Editing a minibinder against a DUF3168 domain-containing protein

The target is a DUF3168 domain-containing protein from Coriobacteriia.

Target sequence, possibly a single domain of the protein: MDIEADVARCLCELAGADATLEPVAGHPEPYITVEQVGGGGGFLEPVQLDIDCWGTEGKGGRKQAKALAEKVKVAVPSLEDELPNVFHPEVTNQYKMPDPDTRRARYVVQVQLWVCE

Starting minibinder, 70 residues: SNVTLKDMLEGVIKKLKRLAKETSDPEDKEFAEQMVDFGEELIDKLSPEELEEMIVEYNRVVLELAEKNQ

The predicted pose of the binder on its target:
Amino acid sequence: MDIEADVARCLCELAGADATLEPVAGHPEPYITVEQVGGGGGFLEPVQLDIDCWGTEGKGGRKQAKALAEKVKVAVPSLEDELPNVFHPEVTNQYKMPDPDTRRARYVVQVQLWVCE
Amino acid sequence: SNVTLKDMLEGVIKKLKRLAKETSDPEDKEFAEQMVDFGEELIDKLSPEELEEMIVEYNRVVLELAEKNQ
């Protein structure tokens, strides 16, 4: 089970945006990246995910990123219903973090969930 | 937030209950419903070790039924 890929696939459908496992340079649309940043590896160990919500480059990107983050937060509870091995998904934090190199707008939605394989 | 072993078993039972409604095979449906009833009756009476064992067994059935329903 690849939790990053499974969550990305679900959020693509639920939030209506492209979802990848790595940032895509010059991506023409608002999009999502999913990265596990902690946890996992033990029986019922919680998994910590960063869900990056990217706006387009240039004017209006920050509002697009924030709007996408709100859609992601609405979608997170549904992960339990869509993914059999996922339990108790919860948004634990959200913060603004533009890309330091390109200044592309990003809001990060942090999620905790449990996995049972 | 604090998620307990009981919370996890409740989550697995919830998934099993939903799959029992969706499953068309009457033997699978009856078996899943019996497991739901059994789990709901025992959940407050189980030790932590027993909770872990039931979570694993119930989730195995959830995964099997979910695969059949694809």

All the structures and outcomes here are computed predictions, and none is an experimental measurement.

1. How would you rate the binder edit Gly11Trp for predicted affinity: positive, negative or null? Prediction: Positive, most likely, and by a large margin. The starting design has no reliably placed position on the target. With tryptophan in its first helix, the binder settles with Trp11 against the target's loop residues Phe87, His88 and Trp114. Glycine offers no side chain, so the broad indole ring plausibly supplies an anchor on this aromatic patch. This design becomes the running best.

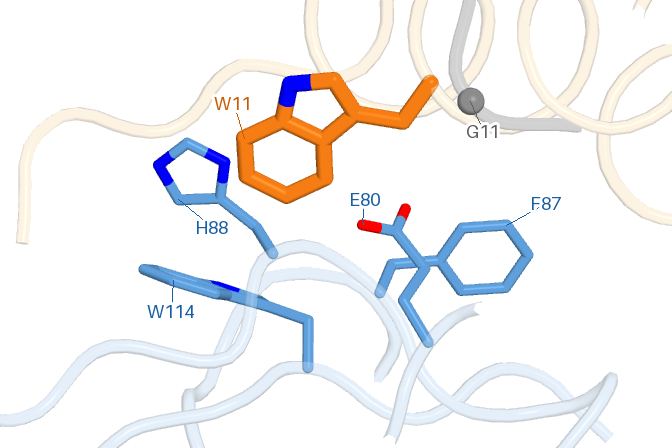
Gly11Trp beside target Glu80, Phe87, His88 and Trp114, with the old residue in gray, the new side chain in orange and target residues in blue. Each close-up shows one of several predicted models, with close polar atoms joined by dashes; some don't hold up in repeat predictions, and the text doesn't count them.

2. Would you expect Met8Phe to leave the target bound more firmly than the running best does? Prediction: Yes, far more firmly. Binder Met8, about a helical turn from Trp11, touches only Phe43 of the target. Phenylalanine keeps that contact and also reaches target Leu44, Phe87, Trp114 and Cys116. A flat, rigid, nonpolar ring seems to fill the space among these side chains better than flexible methionine does. The edit is carried forward.

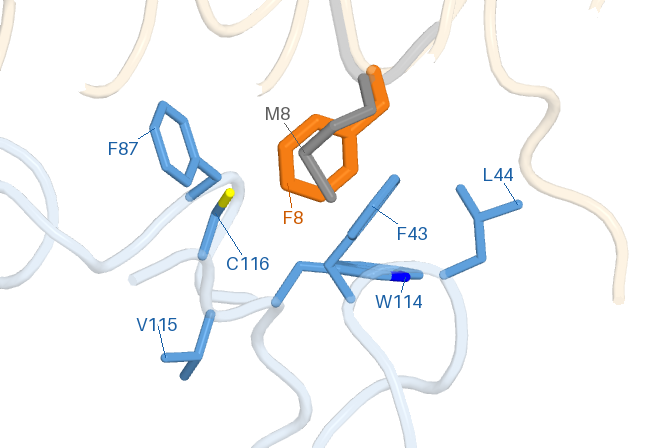
Met8Phe among target Phe43, Leu44, Phe87, Trp114, Val115 and Cys116.

3. Does Val3Phe make predicted binding better or worse than in the running best? Prediction: Worse. Val3, in a loop near the start of the binder, rests against target Trp114. Phenylalanine keeps that partner and adds target His88, but binder Leu5 and Phe8 both lose touch with target Phe43. The larger side chain may gain its new contact at the expense of the first helix's fit. Val3 stays.

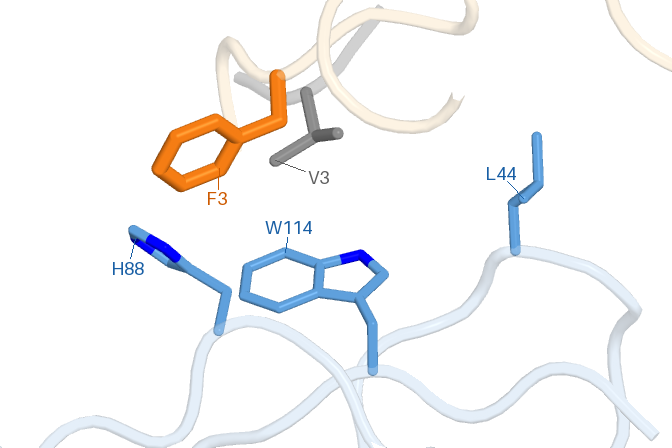
Val3Phe with target Leu44, His88 and Trp114.

4. Is Lys15Trp positive, negative or null for computed affinity? Prediction: Strongly negative, most likely. From the binder's first helix, Lys15 hydrogen-bonds to the backbone of target Glu80, Leu83, Pro84 and Val86, and lies against Glu80, Pro84 and Phe87. With tryptophan there, the binder no longer has a dependable modelled position. Lysine's charged tip suits a cluster of backbone carbonyls where a helix gives way to a loop, and a bulky indole probably cannot serve the same cluster. Lys15 stays.

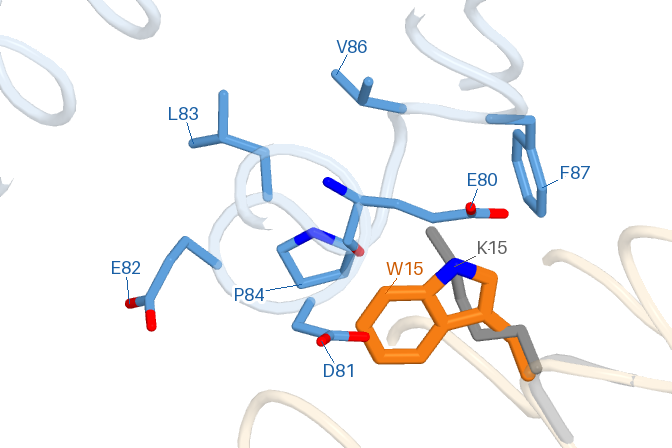
Lys15Trp, with the variant laid onto the earlier design's pose, near target Glu80, Leu83, Pro84, Val86 and Phe87.

5. With Phe8Ile, is the target expected to be held more firmly than by the running best? Prediction: No, far less firmly. Isoleucine still meets target Phe43 and Leu44, but gives up the ring's contacts with Phe87, Trp114 and Cys116. Both side chains are hydrophobic, so the likely difference is shape: short, branched isoleucine cannot span the site. The running best keeps Phe8.

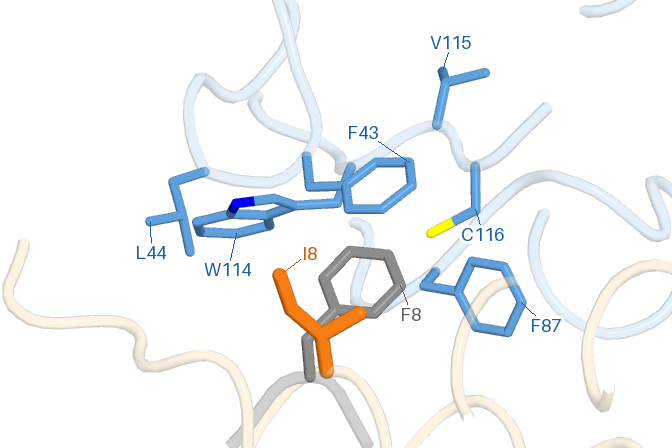
Phe8Ile among target Phe43, Leu44, Phe87, Trp114, Val115 and Cys116.

6. Is modelled binding better or worse after Val56Met? Prediction: Better. Val56, on the binder's third helix, makes no consistent contact with the target, whereas methionine reaches target Phe43 and Cys116. Its longer, unbranched side chain presumably extends the nonpolar surface that binder Phe8 already presents to those same residues. Met56 joins Trp11 and Phe8 in the running best.

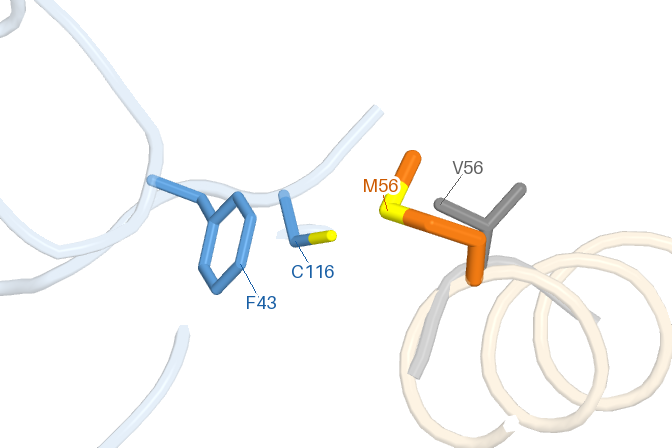
Val56Met with target Phe43 and Cys116.

7. How does Phe8Tyr rate for predicted affinity: positive, negative or null? Prediction: Negative, most likely, and by a lot. Tyrosine keeps the contacts with target Leu44, Phe87, Trp114 and Cys116, and adds a hydrogen bond to the backbone of Val115. However, it loses target Phe43, and binder Met56 comes away from target Cys116. Accommodating a hydroxyl in this largely nonpolar site may cost more than the hydrogen bond returns. The edit is dropped.

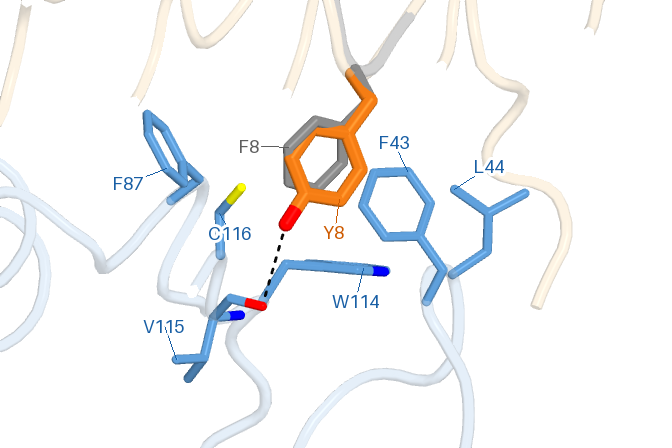
Phe8Tyr among target Phe43, Leu44, Phe87, Trp114, Val115 and Cys116.

8. Would you expect Asn59His and Leu63Val together to hold the target more firmly than the running best does? Prediction: Yes, more firmly. Both positions lie on the binder's third helix. Asn59 touches target Cys116 and hydrogen-bonds to its backbone. Histidine retains both interactions, gains a hydrogen bond to target Asn85, and sits against Asn85, Phe87 and Glu117. Meanwhile, binder Leu63 contacts target Pro84, Asn85 and Glu117, but the smaller valine only grazes Pro84 and Asn85. Histidine's added contacts are a possible explanation, though the edits arrive together and neither can be credited alone. Both are carried forward.

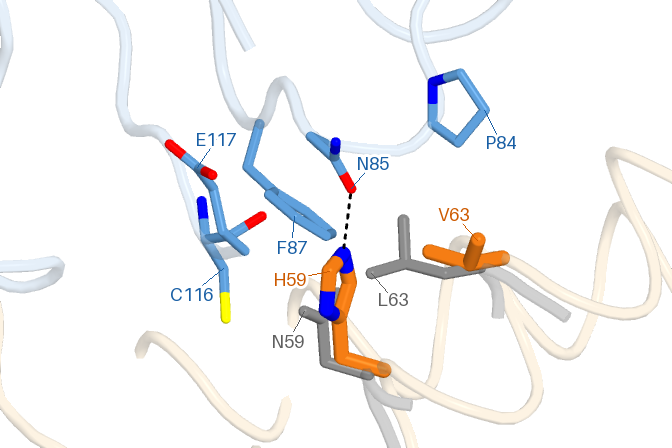
Asn59His and Leu63Val with target Pro84, Asn85, Phe87, Cys116 and Glu117.

9. On this updated running best, does Lys15Trp make predicted binding better or worse? Prediction: Far worse. Tryptophan keeps a hydrogen bond to the backbone of target Glu80, loses those to Leu83, Pro84 and Val86, and lies against Asp81, Glu82 and Pro84. The binder shifts as well. Its Val3 picks up target Phe87 and His88, its Trp11 trades target His88 for Pro84, and its Leu5 and Phe8 leave target Phe43. This suggests that lysine's hydrogen bonds help position the whole first helix. Lys15 is retained.

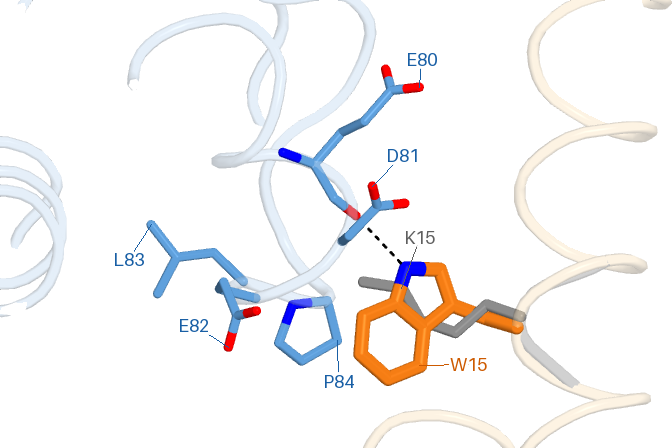
Lys15Trp, with the old binder laid onto the new pose, beside target Glu80, Asp81, Glu82, Leu83 and Pro84.

10. Would you call His59Tyr positive, negative or null for computed affinity? Prediction: Negative, most likely. Tyrosine touches the same target residues as histidine, namely Asn85, Phe87, Cys116 and Glu117, and keeps the hydrogen bond to the Cys116 backbone. The hydrogen bond to Asn85 disappears, as does the contact between binder Glu52 and target Phe43. An aromatic ring alone appears insufficient, perhaps because histidine's nitrogens are better placed for the polar partners here. His59 stays.

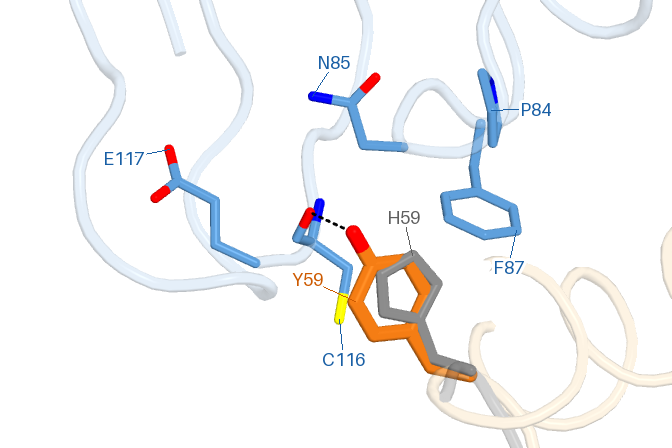
His59Tyr with target Pro84, Asn85, Phe87, Cys116 and Glu117.

11. With the third-helix edits in place, is Phe8Ile expected to give a firmer hold than the running best? Prediction: No, a much weaker one. Isoleucine again reaches only target Phe43 and Leu44, losing Phe87, Trp114 and Cys116. Binder Glu52 also parts from target Phe43, and binder Met56 from target Cys116. The changes in the third helix apparently cannot make up for the missing ring, and Phe8 is kept.

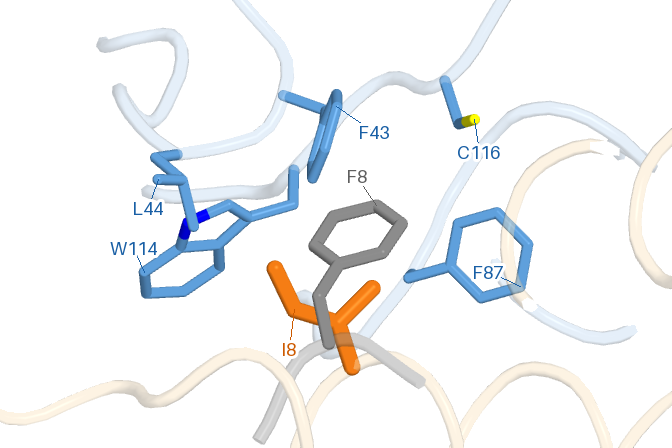
Phe8Ile among target Phe43, Leu44, Phe87, Trp114 and Cys116.

12. Does Lys15Asn leave modelled binding better or worse than in the running best? Prediction: Much worse. Lysine ties the binder to the backbone of target Glu80, Leu83, Pro84 and Val86, while the asparagine design cannot be placed on the target with any certainty. Asparagine can donate hydrogen bonds, but it is short and uncharged. Taken with the tryptophan designs, this suggests that the site calls for a long, slender side chain with a positive tip. The edit is set aside.

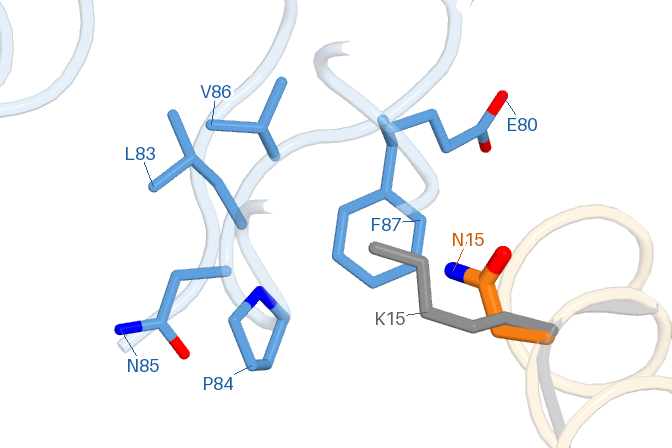
Lys15Asn, with the variant laid onto the earlier design's pose, near target Glu80, Leu83, Pro84, Asn85, Val86 and Phe87.

13. Taken together, are Trp11Ala and His59Asn positive, negative or null for predicted affinity? Prediction: Strongly negative, most likely. Alanine keeps contact with target Phe87 but loses His88 and Trp114. Asparagine still touches target Phe87 and Cys116 and bonds to the Cys116 backbone, but lets go of Asn85 and Glu117. Elsewhere, binder Val3 gains target His88, binder Leu5 and Phe8 lose target Phe43, and binder Met56 loses target Cys116. Both edits thin the interface, so the decline cannot be assigned to either alone. Neither is kept.

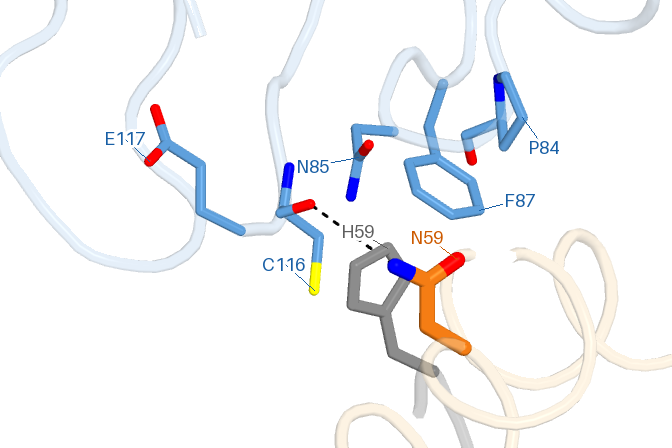
His59Asn with target Pro84, Asn85, Phe87, Cys116 and Glu117.

14. Would you expect Met56Leu to leave the target bound more firmly than the running best does? Prediction: No, about as firmly. In the running best, Met56 now rests against only Cys116 of the target, and leucine merely brushes that residue. The contacts do not explain why leucine matches methionine when valine, in an earlier design, falls short of it. With no clear gain, Met56 remains.

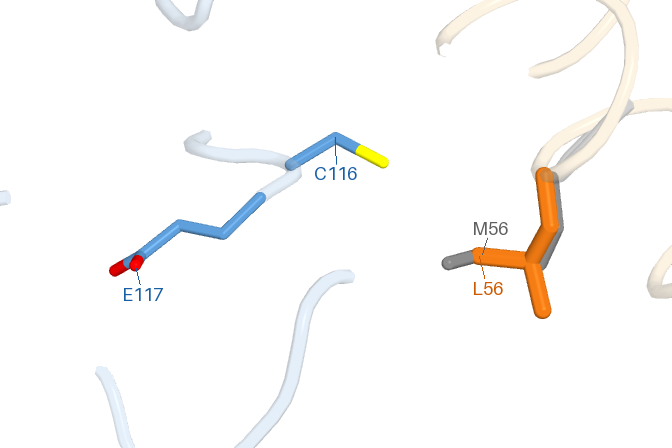
Met56Leu with target Cys116 and Glu117.

15. Now that the binder carries His59 and Val63, does Phe8Tyr make predicted binding better or worse? Prediction: Worse. This time tyrosine touches target Phe43, Phe87, Trp114 and Cys116, misses Leu44, and makes no hydrogen bond to Val115. The setback is smaller than in design 7, but in each case the ring loses one of the neighbours Phe43 and Leu44. The hydroxyl probably keeps it from seating as phenylalanine does. Phe8 stays.

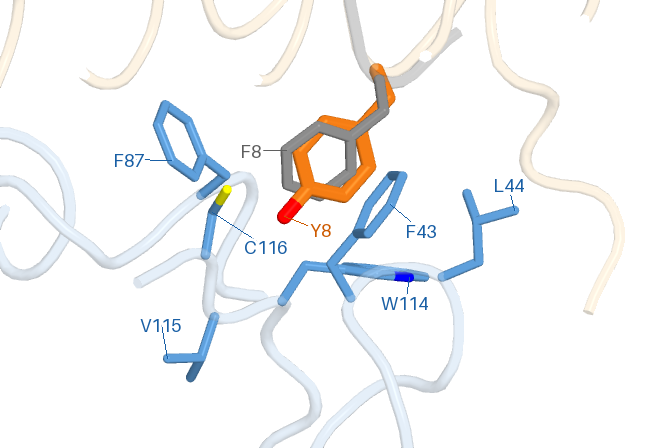
Phe8Tyr beside target Phe43, Leu44, Phe87, Trp114, Val115 and Cys116.

16. How would you rate Val12Phe for computed affinity: positive, negative or null? Prediction: Negative, most likely, and by a wide margin. Val12, on the binder's first helix, meets target Phe87, and phenylalanine reaches Cys116 as well. Along the third helix, however, binder Glu52, Met56 and His59 lose their contacts with target Phe43, Cys116 and Phe87, respectively. The added ring seems to crowd a region that is already filled. Val12 is retained.

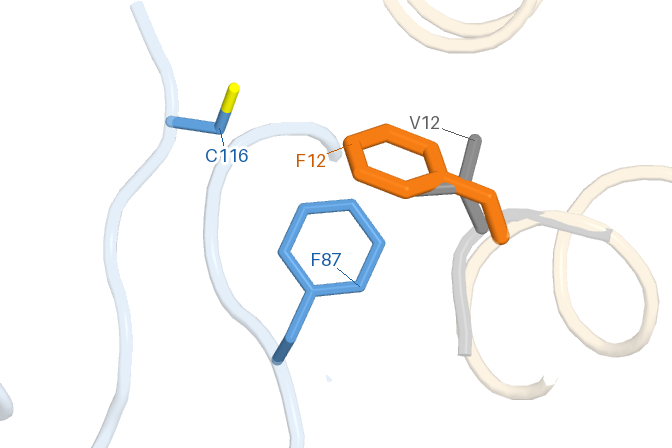
Val12Phe with target Phe87 and Cys116.

17. Is His59Glu expected to hold the target more firmly than the running best does? Prediction: No, less firmly. Glutamate hydrogen-bonds to target Asn85 and touches Phe87 and Cys116, but loses the bond to the Cys116 backbone and the close fit against Asn85 and Glu117. Binder Met56 also loses target Cys116, and a negative charge near target Glu117 may be unfavorable. Tyrosine and glutamate each preserve a different part of histidine's hydrogen bonding, which suggests that the combination matters. His59 is kept.

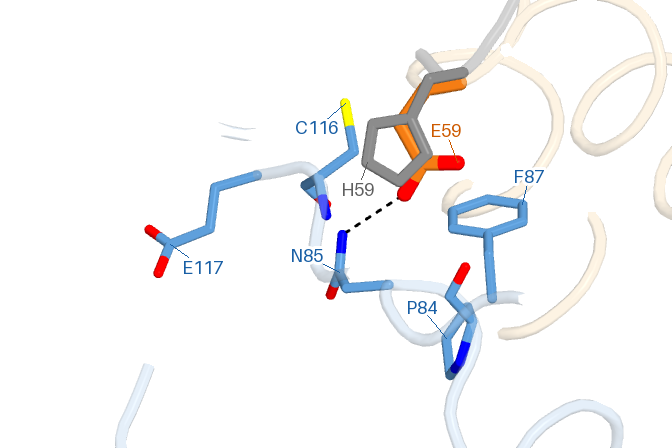
His59Glu with target Pro84, Asn85, Phe87, Cys116 and Glu117.

18. Is modelled binding better or worse with Ile55Phe? Prediction: Far worse. Ile55, on the binder's third helix, lies against target Phe43. Phenylalanine extends to target Phe87 and Cys116 too, and these are exactly the partners that binder Phe8 now loses. Binder Glu52 also leaves target Phe43. The likely reading is that the new ring competes with Phe8 for the same space. The edit is dropped.

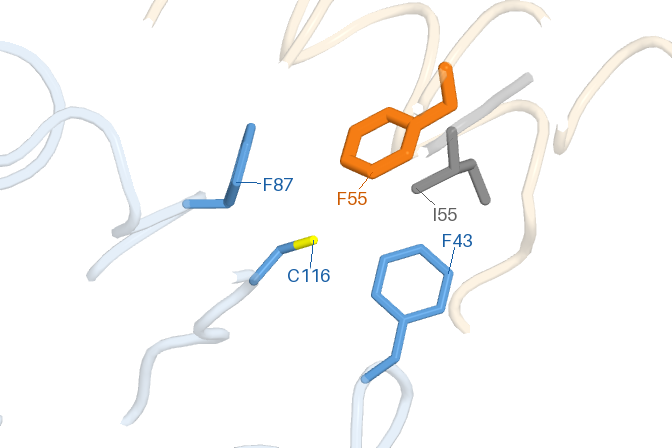
Ile55Phe with target Phe43, Phe87 and Cys116.

19. Is Ala66Ile positive, negative or null for predicted affinity? Prediction: Strongly negative, most likely. Ala66, toward the end of the binder's third helix, touches target Pro84, and so does isoleucine. The contacts therefore do not explain the result. One possibility is that a bulky, branched side chain fits poorly where the helix approaches the proline. Ala66 stays.

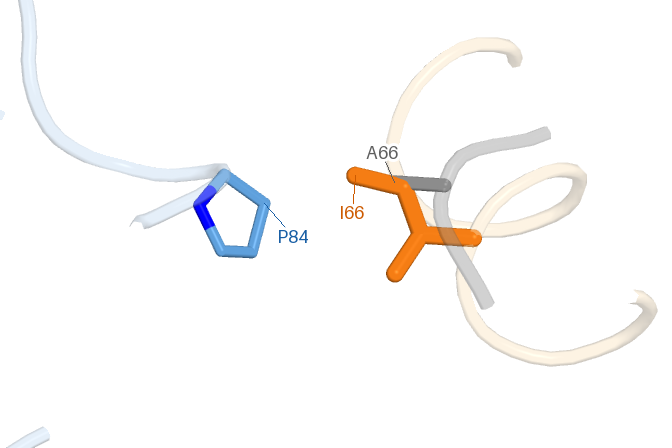
Ala66Ile with target Pro84.

The best design overall is design 8, which carries Met8Phe, Gly11Trp, Val56Met, Asn59His and Leu63Val. It is predicted to bind far better than the starting design, and its interface is modelled with confidence.

Final sequence: SNVTLKDFLEWVIKKLKRLAKETSDPEDKEFAEQMVDFGEELIDKLSPEELEEMIMEYHRVVVELAEKNQ

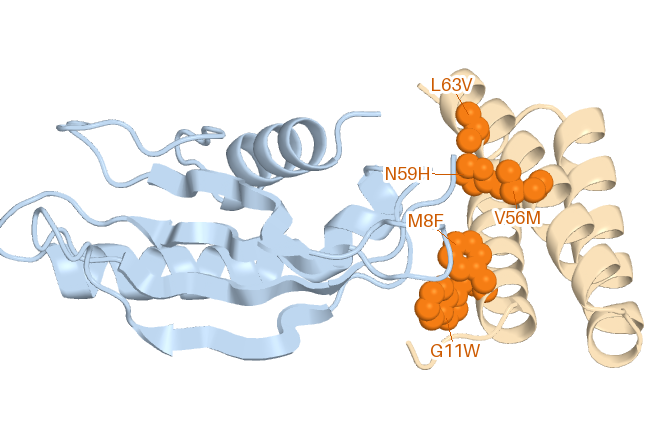
The whole final complex, with the target in pale blue, the binder in pale orange and the side chains that differ from the start as orange spheres.

What, then, does this target want from a binder? The predictions favor aromatic anchors on the first helix, set against a site made mostly of loops. Binder position 8 does best with phenylalanine, which spans target Phe43, Leu44, Phe87, Trp114 and Cys116, and position 11 with tryptophan, which covers target Phe87, His88 and Trp114. Around them, binder Val3, Leu5, Val12, Glu52 and Ile55 make supporting contacts, and methionine or leucine serves about equally at position 56.

For the polar part of the site, the predictions favor lysine at binder position 15, bonding to the backbone of target Glu80, Leu83, Pro84 and Val86. At position 59 they prefer histidine to tyrosine or glutamate, apparently because it bonds to both target Asn85 and the Cys116 backbone. Binder Arg18 adds a modelled salt bridge to target Asp81, though no edit tests its worth.

The predictions argue against replacing the binder's Lys15, removing the ring of Phe8 or adding a hydroxyl to it, and placing phenylalanine at positions 3, 12 or 55 or isoleucine at 66. Once the anchors are in place, they favor modest side chains at those surrounding positions, since a larger residue can gain contacts of its own while its neighbours lose theirs.